# Fitting a helical minibinder to an arginine- and tryptophan-bearing surface

A surface that mixes arginines, tryptophans and exposed backbone poses a chemical problem: a binder must accommodate charges, nonpolar faces and hydrogen-bonding groups side by side. Here that surface belonged to a cysteine peptidase family C39 domain-containing protein from Rhizobium, and its partner was a 63-residue minibinder. All structures and outcomes came from computational prediction, with no experimental confirmation.

Target sequence: MRFTHIAQSSPTGCGAACLAMIASRTLDEAASALFGGAKPQDQRTQWSHMRRGLEKLGIECRGRPKRVSSWDSIEGVALVAVSRVGENWHWVLFDAFDGLIYDPMKRSPTLQKRSRRKLVSFLSLRIAR

Starting binder: MRDYYLYYYYRQYRDFQRMAERIYARYIASGGKDDFLREDYKQALDQANEFNYRYQKLLELQQ

Predicted complex (target, then binder):
Amino acid sequence: MRFTHIAQSSPTGCGAACLAMIASRTLDEAASALFGGAKPQDQRTQWSHMRRGLEKLGIECRGRPKRVSSWDSIEGVALVAVSRVGENWHWVLFDAFDGLIYDPMKRSPTLQKRSRRKLVSFLSLRIAR
Amino acid sequence: MRDYYLYYYYRQYRDFQRMAERIYARYIASGGKDDFLREDYKQALDQANEFNYRYQKLLELQQ
């Protein structure tokens, strides 16, 4: 597996968990990249926050966020915004090379082909096969 | 608890609409070319529209 799975430590911590997995860092280091020294209780994030966090952690992106409706249209490694039932958006890390979804709400990665998630948008990352 | 959800959906709709307005202001202030802010705006609007839809559907059930 390309990444070590990291579950979120709070209901709003999915962005930090995704960054921690992407950059091979701790949740604390990822949260610091997103929020500096502030350590807010509400750690919900937007694309603009995730871009800044990725930049601070030295992760290069490929282009801009794009709307998406199918896992099959995503190539390589991507950060993906998915919808939750009646809730805010949620971040997952997707590895199209292995067909694995690293969802911070889960304890381990899951197979893409078993996912029922409604996709919203994604950002490709410059991470080699 | 129908009345509770009616107020909850309306408040969520309003709050996401206001969030979208704030993001749009930042998008314009940044020069109107930041694709990450543009997507943030679109996603906030999607949430506002979802809660407005739920609010309207619940109102229809009052009829």

Each trial made one or more replacements in the best design so far and was judged against it. Only improvements were carried forward.

## The central face of helix 2 and the preceding loop

Q43V+A44Q+D46Y was likely a large setback. The binder's Gln43 had hydrogen-bonded to target Trp47 and Ser121, its Ala44 had grazed Trp89, and its Asp46 had formed a salt bridge with Arg67. Valine and tyrosine could not reproduce those bonds, but the variant had no reliable placement from which to assign blame.

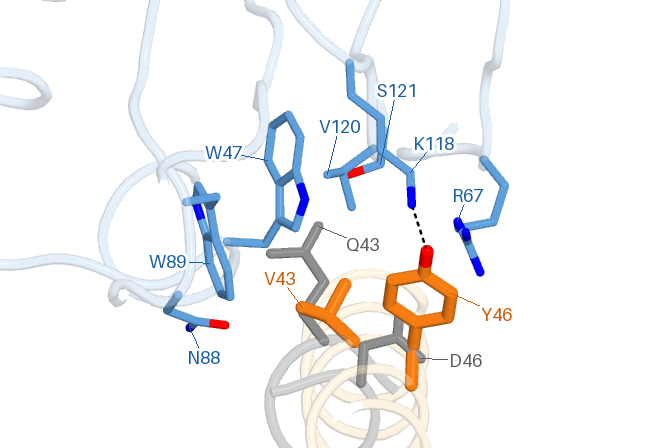
Q43V and D46Y near target Trp47, Arg67 and Ser121, with old side chains gray, new ones orange and target residues blue. These views use one predicted model apiece and draw its polar contacts as dashes; the description keeps to bonds found in a majority of the models.

According to the model, I23L+E39R likely diminished binding greatly, leaving the binder's position uncertain. Binder Ile23 had only brushed the target, whereas Glu39 had paired with target Arg67 and hydrogen-bonded to Ser121. Reversing that charge was the more plausible cause.

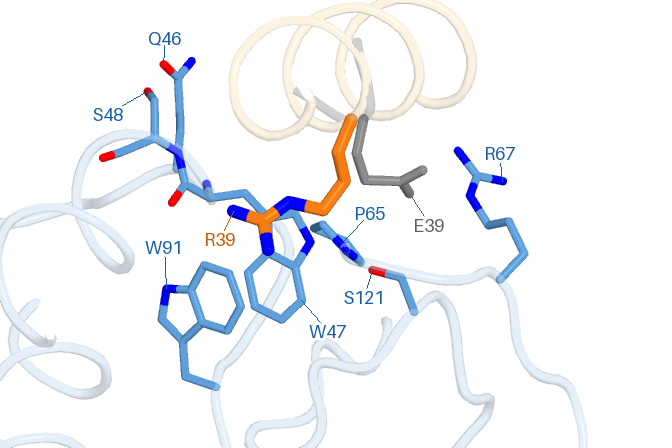
E39R overlaid on the earlier pose, near target Trp47, Arg67 and Ser121.

E39I+Q47L in the binder sharply weakened predicted binding. No dependable complex emerged, but neither nonpolar replacement could supply the earlier links from binder Glu39 to target Arg67, or from binder Gln47 to the backbone of target Glu87.

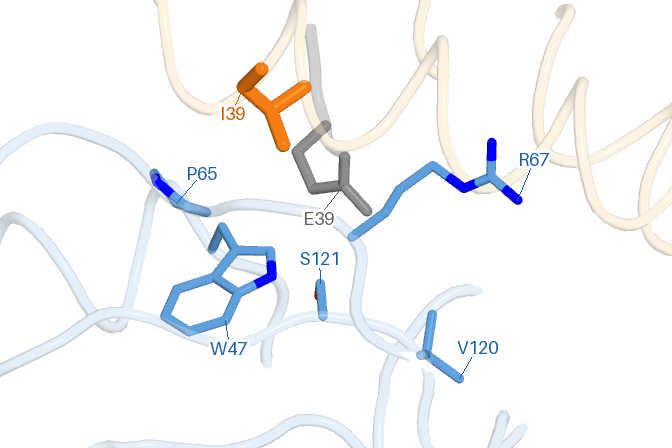
E39I beside target Trp47, Pro65, Arg67 and Ser121.

With D34W+D35W+K42E, the binder was likely far looser and could not be placed with confidence. Its Asp34 and Asp35 had formed salt bridges with target Arg51 and Arg64. Trading both for bulky rings may have outweighed any relief from removing binder Lys42, a positive charge beside target Arg67.

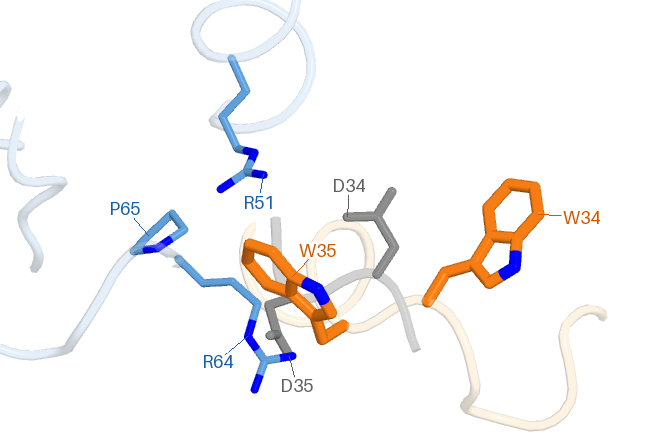
D34W and D35W near target Arg51, Arg64 and Pro65.

The Q43M variant, built from the still unchanged starting design, was predicted to be the stronger binder. Methionine gave up hydrogen bonds to target Trp47 and Ser121, kept contact with Trp89 and Val120, and reached Ala81. A flexible, nonpolar chain apparently suited this hydrophobic patch, and helix 1 gained contacts too. Q43M was carried forward.

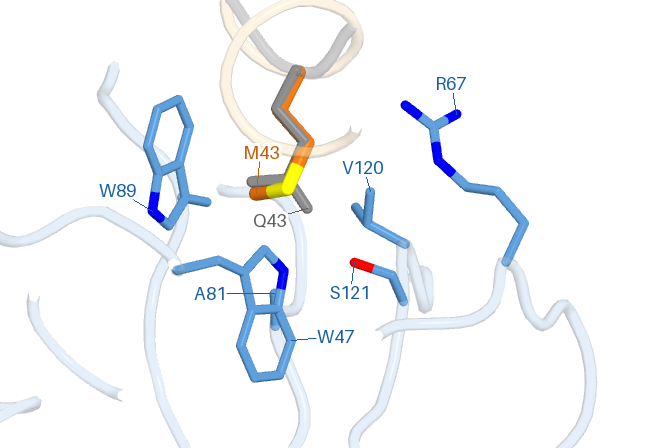
Q43M among target Trp47, Ala81, Trp89 and Val120.

As for A44F, modelled binding suffered badly, and no trustworthy arrangement remained. Binder Ala44 had sat just within reach of target Trp89, perhaps with too little room for a phenyl ring.

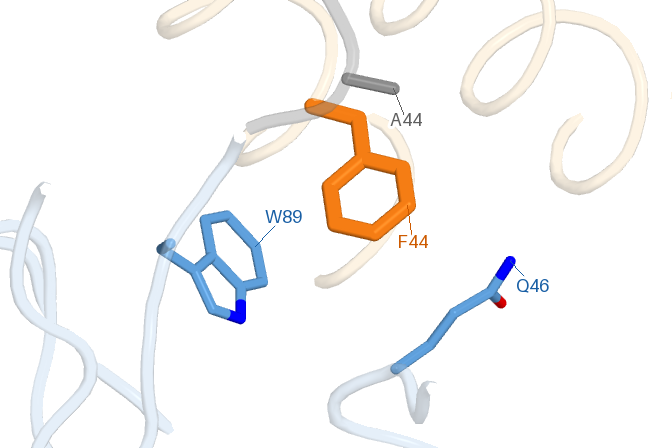
A44F near target Gln46 and Trp89.

## Helix 1 and the far end of helix 2

R26N was likely a wash and was not kept. Binder Arg26 had only skimmed target Gln46 and Ser48, and asparagine made no lasting contact, so little seemed to depend on this position.

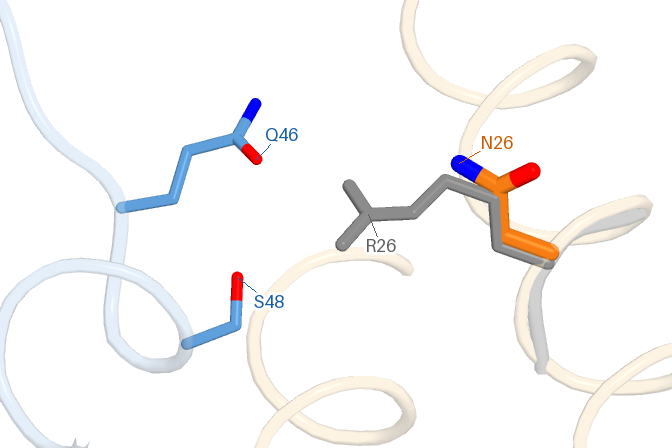
R26N near target Gln46 and Ser48.

The model suggested that Q47L+R54G diminished binding. Binder Leu47 lost the hydrogen bond to the target's Glu87 backbone and lay against Arg67 and Val120 in a shifted pose. Binder Gly54 lost a faint contact with target Val85 and Gly86, and the salt bridge to target Arg51 also disappeared. Either replacement could have contributed.

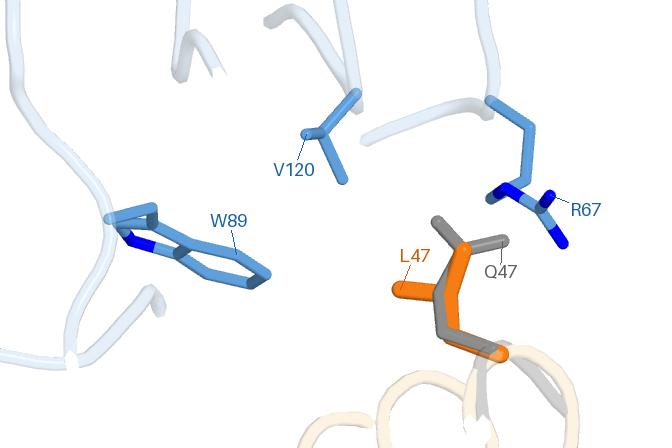
Q47L near target Arg67, Trp89 and Val120, with the old binder overlaid on the new pose.

F16Y+R54L strengthened predicted binding. Binder Phe16 had rested against target Asn88; tyrosine hydrogen-bonded to it and packed against Trp89. Binder Leu54 settled on target Val85, a nonpolar match where arginine had hardly made contact. Both replacements joined Q43M in the best design so far, their separate contributions unknown.

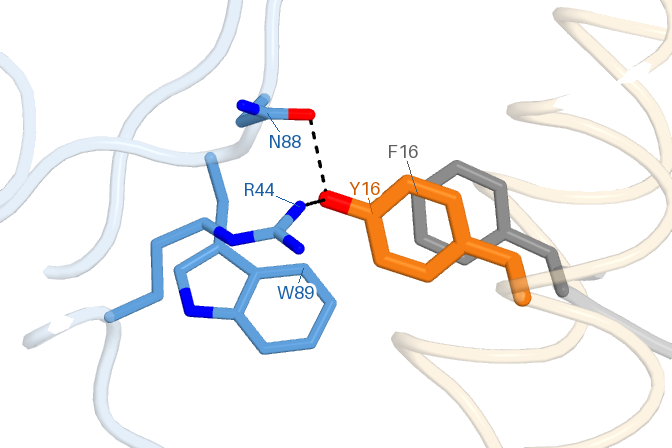
F16Y beside target Arg44, Asn88 and Trp89.

## Around the target's Trp47 and Trp89

D35S+D40S+D46E likely left the binder much looser, with no well-defined placement. Binder Asp35 and Asp46 had paired with target Arg64 and Arg67. Binder Asp40 had hydrogen-bonded to the backbone of target Trp47 and Ser48, at the start of a helix, where free amide groups typically welcome a carboxylate. Short, neutral serines were probably poor substitutes for the acids.

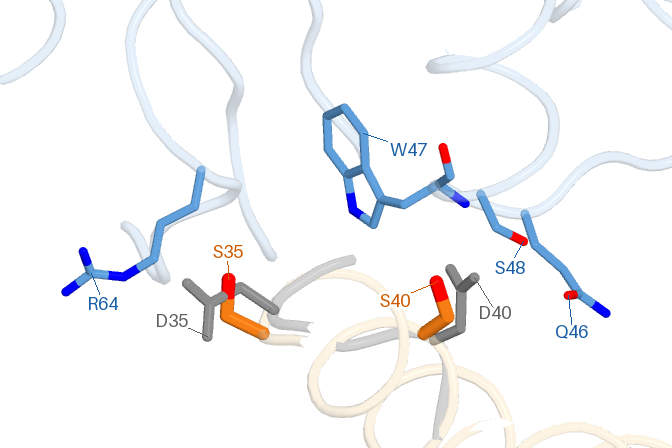
D40S and D35S overlaid on the earlier pose, near target Trp47, Ser48 and Arg64.

The Q47I variant came out as the weaker binder in the model. Isoleucine touched target Asn88 and Trp89 but could not bond to the Glu87 backbone, and binder Tyr16 lost its contacts with Asn88 and Trp89. This single replacement suggested that glutamine's polar tip was worth more here than added nonpolar surface.

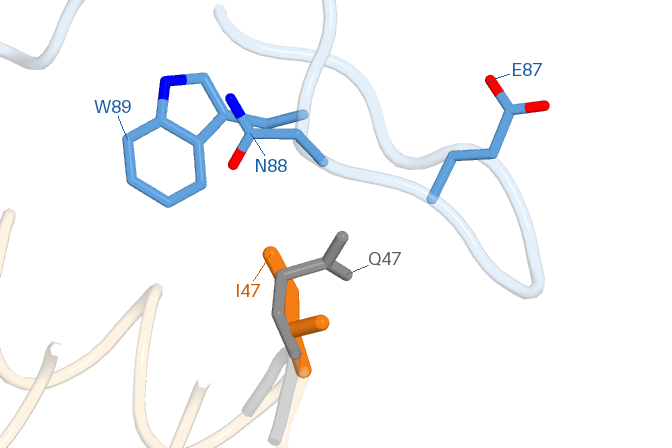
Q47I beside target Glu87, Asn88 and Trp89.

In the case of Q12H+Y16I+M43S, computed binding suffered heavily, and the complex became uncertain. Binder Gln12 had been marginal, but Tyr16 had engaged target Asn88 and Trp89, and binder Met43 had covered the hydrophobic patch. Shrinking those two side chains probably sacrificed packing and the tyrosine's hydrogen bond.

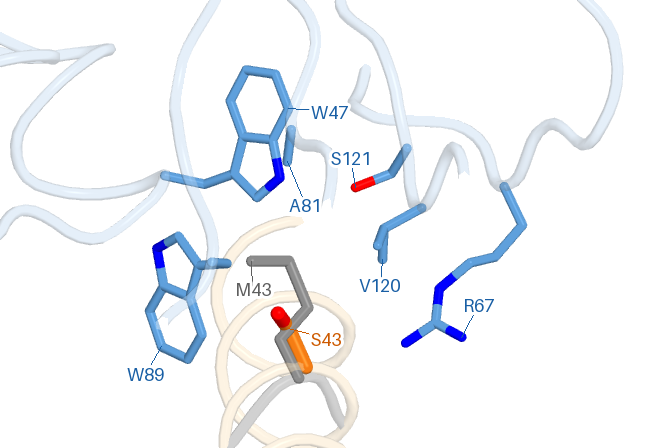
M43S overlaid on the earlier pose, near target Trp47, Ala81, Trp89 and Val120.

I23H+F36W+Q47H was likely a major step backward. Binder His23 gained a hydrogen bond to target Gln46, and binder Trp36 kept most of phenylalanine's partners, including Trp47, Pro65 and Leu123, though not Arg64. Binder His47 bonded to the backbone of target Trp89 instead of Glu87. These modest changes did not explain so large a loss.

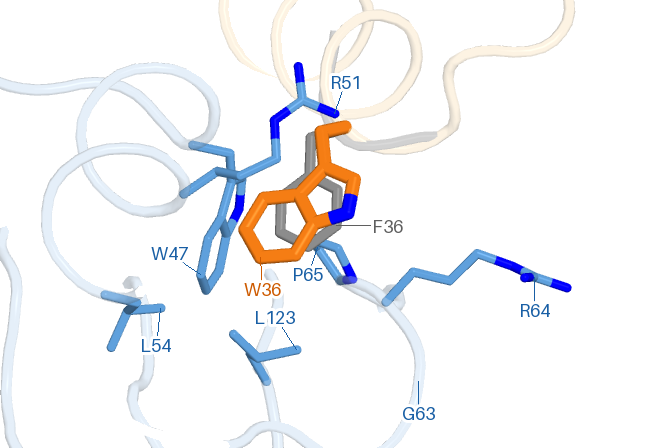
F36W among target Trp47, Arg51, Arg64, Pro65 and Leu123.

By the model's account, R26K+D35N+D40E greatly diminished binding and yielded no credible pose. Binder Asn35 lacked the charge that had paired with target Arg64. Binder Glu40 kept its charge, but its extra length may have spoiled the fit against the target's Trp47 and Ser48 backbone.

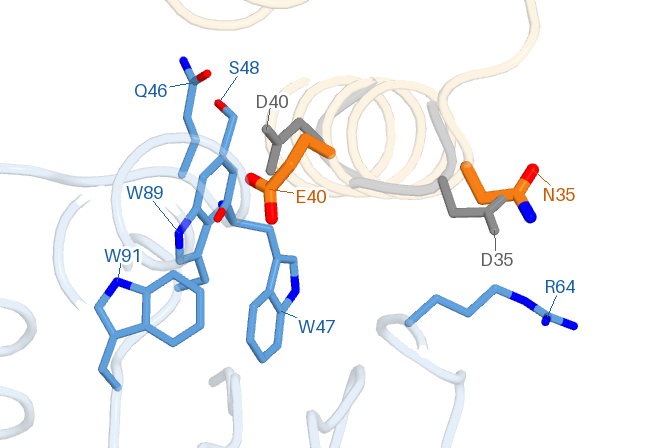
D40E and D35N overlaid on the earlier pose, near target Trp47, Ser48 and Arg64.

D34Q+D35E+M43K severely weakened expected binding, leaving the new contacts unresolved. The replacements neutralized the partner of target Arg51, lengthened that of Arg64, and put a positive charge where binder Met43 had met the hydrophobic patch. Any of these could have been costly.

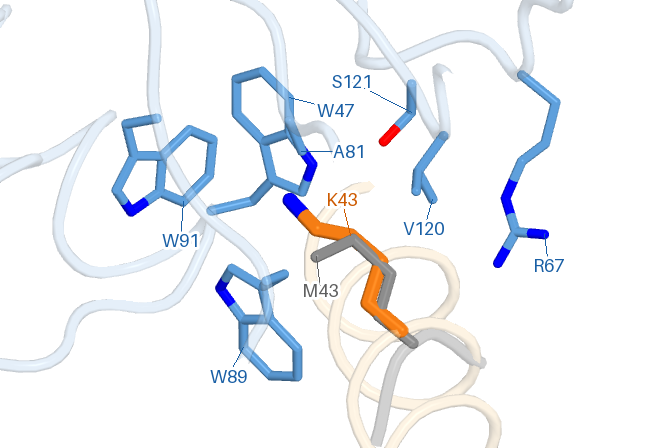
M43K overlaid on the earlier pose, near target Arg67, Ala81, Trp89 and Val120.

## The target's loops at Gln46, Val85 and Arg67

With M19L+I23S+E50M, the binder was likely tighter than the best design so far. Its Leu19 packed against target Gln46, which methionine had only grazed, and its Ser23 exchanged packing for a hydrogen bond to the same residue. Binder Met50 covered target Val85 and Gly86, plausibly a better match for that uncharged surface than glutamate. All three were kept, with none credited alone.

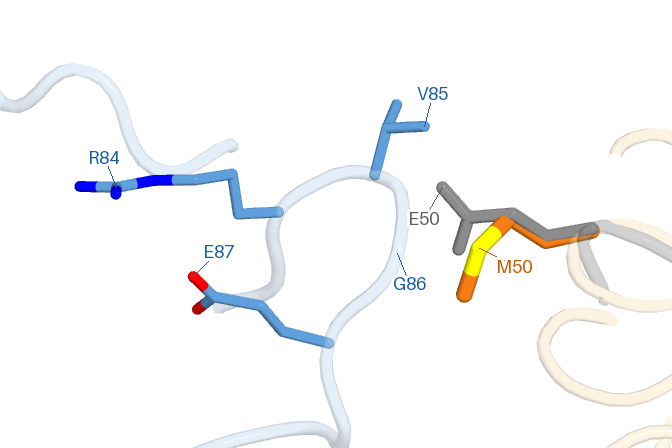
E50M beside target Arg84, Val85, Gly86 and Glu87.

Built from that design, S23T+E39Y was predicted to be a far weaker binder. Its Thr23 lost the hydrogen bond to target Gln46. Its Tyr39 retained packing and reached the backbone of target Arg67, but gave up glutamate's salt bridge and its bond to Ser121. Binder Asp46 also lost its bridge to Arg67, suggesting that packing could not make up for charge pairing there.

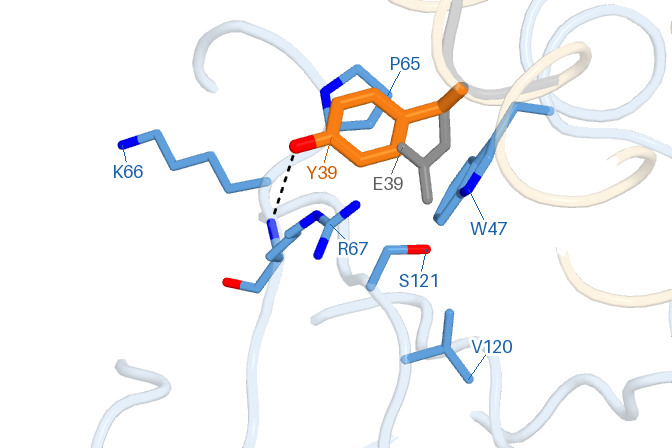
E39Y beside target Trp47, Pro65, Arg67 and Ser121.

## The interface as a whole

The best design overall carried F16Y+M19L+I23S+Q43M+E50M+R54L. It was predicted to bind far better than the start, with a confidently modelled interface.

Final binder: MRDYYLYYYYRQYRDYQRLAERSYARYIASGGKDDFLREDYKMALDQANMFNYLYQKLLELQQ

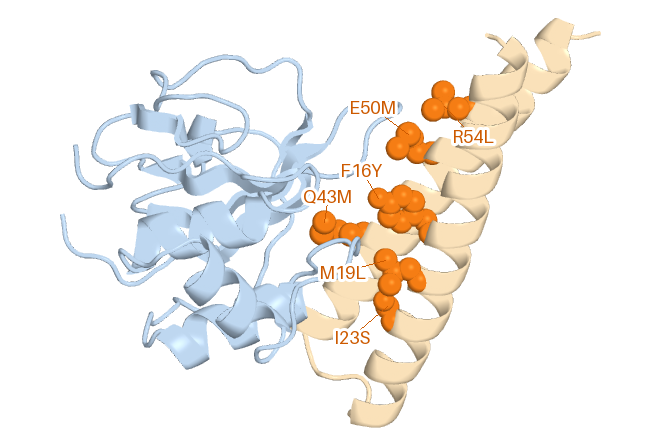
The final complex, with the target pale blue, the binder pale orange and side chains that differ from the start as orange spheres.

The predictions favored acids at binder positions 34, 35, 39 and 46, facing target Arg51, Arg64 and Arg67, and aspartate at 40 against the start of a target helix. Every trial that altered these fared far worse, although each contained several replacements. Nonpolar packing came from binder Phe36 on target Trp47, Pro65 and Leu123, and from binder Met43, the only gain shown in isolation, on Ala81, Trp89 and Val120.

Around that center, the favored binder kept Gln47 for a backbone hydrogen bond. On the evidence of grouped replacements, it also offered a hydrogen-bonding aromatic at 16, leucine at 19 and serine at 23 beside target Gln46, and nonpolar chains at 50 and 54 over target Val85. The predictions argued against disturbing the acids, adding a bulky ring at 44, making 47 nonpolar or, less certainly, placing a small polar or charged residue at 43.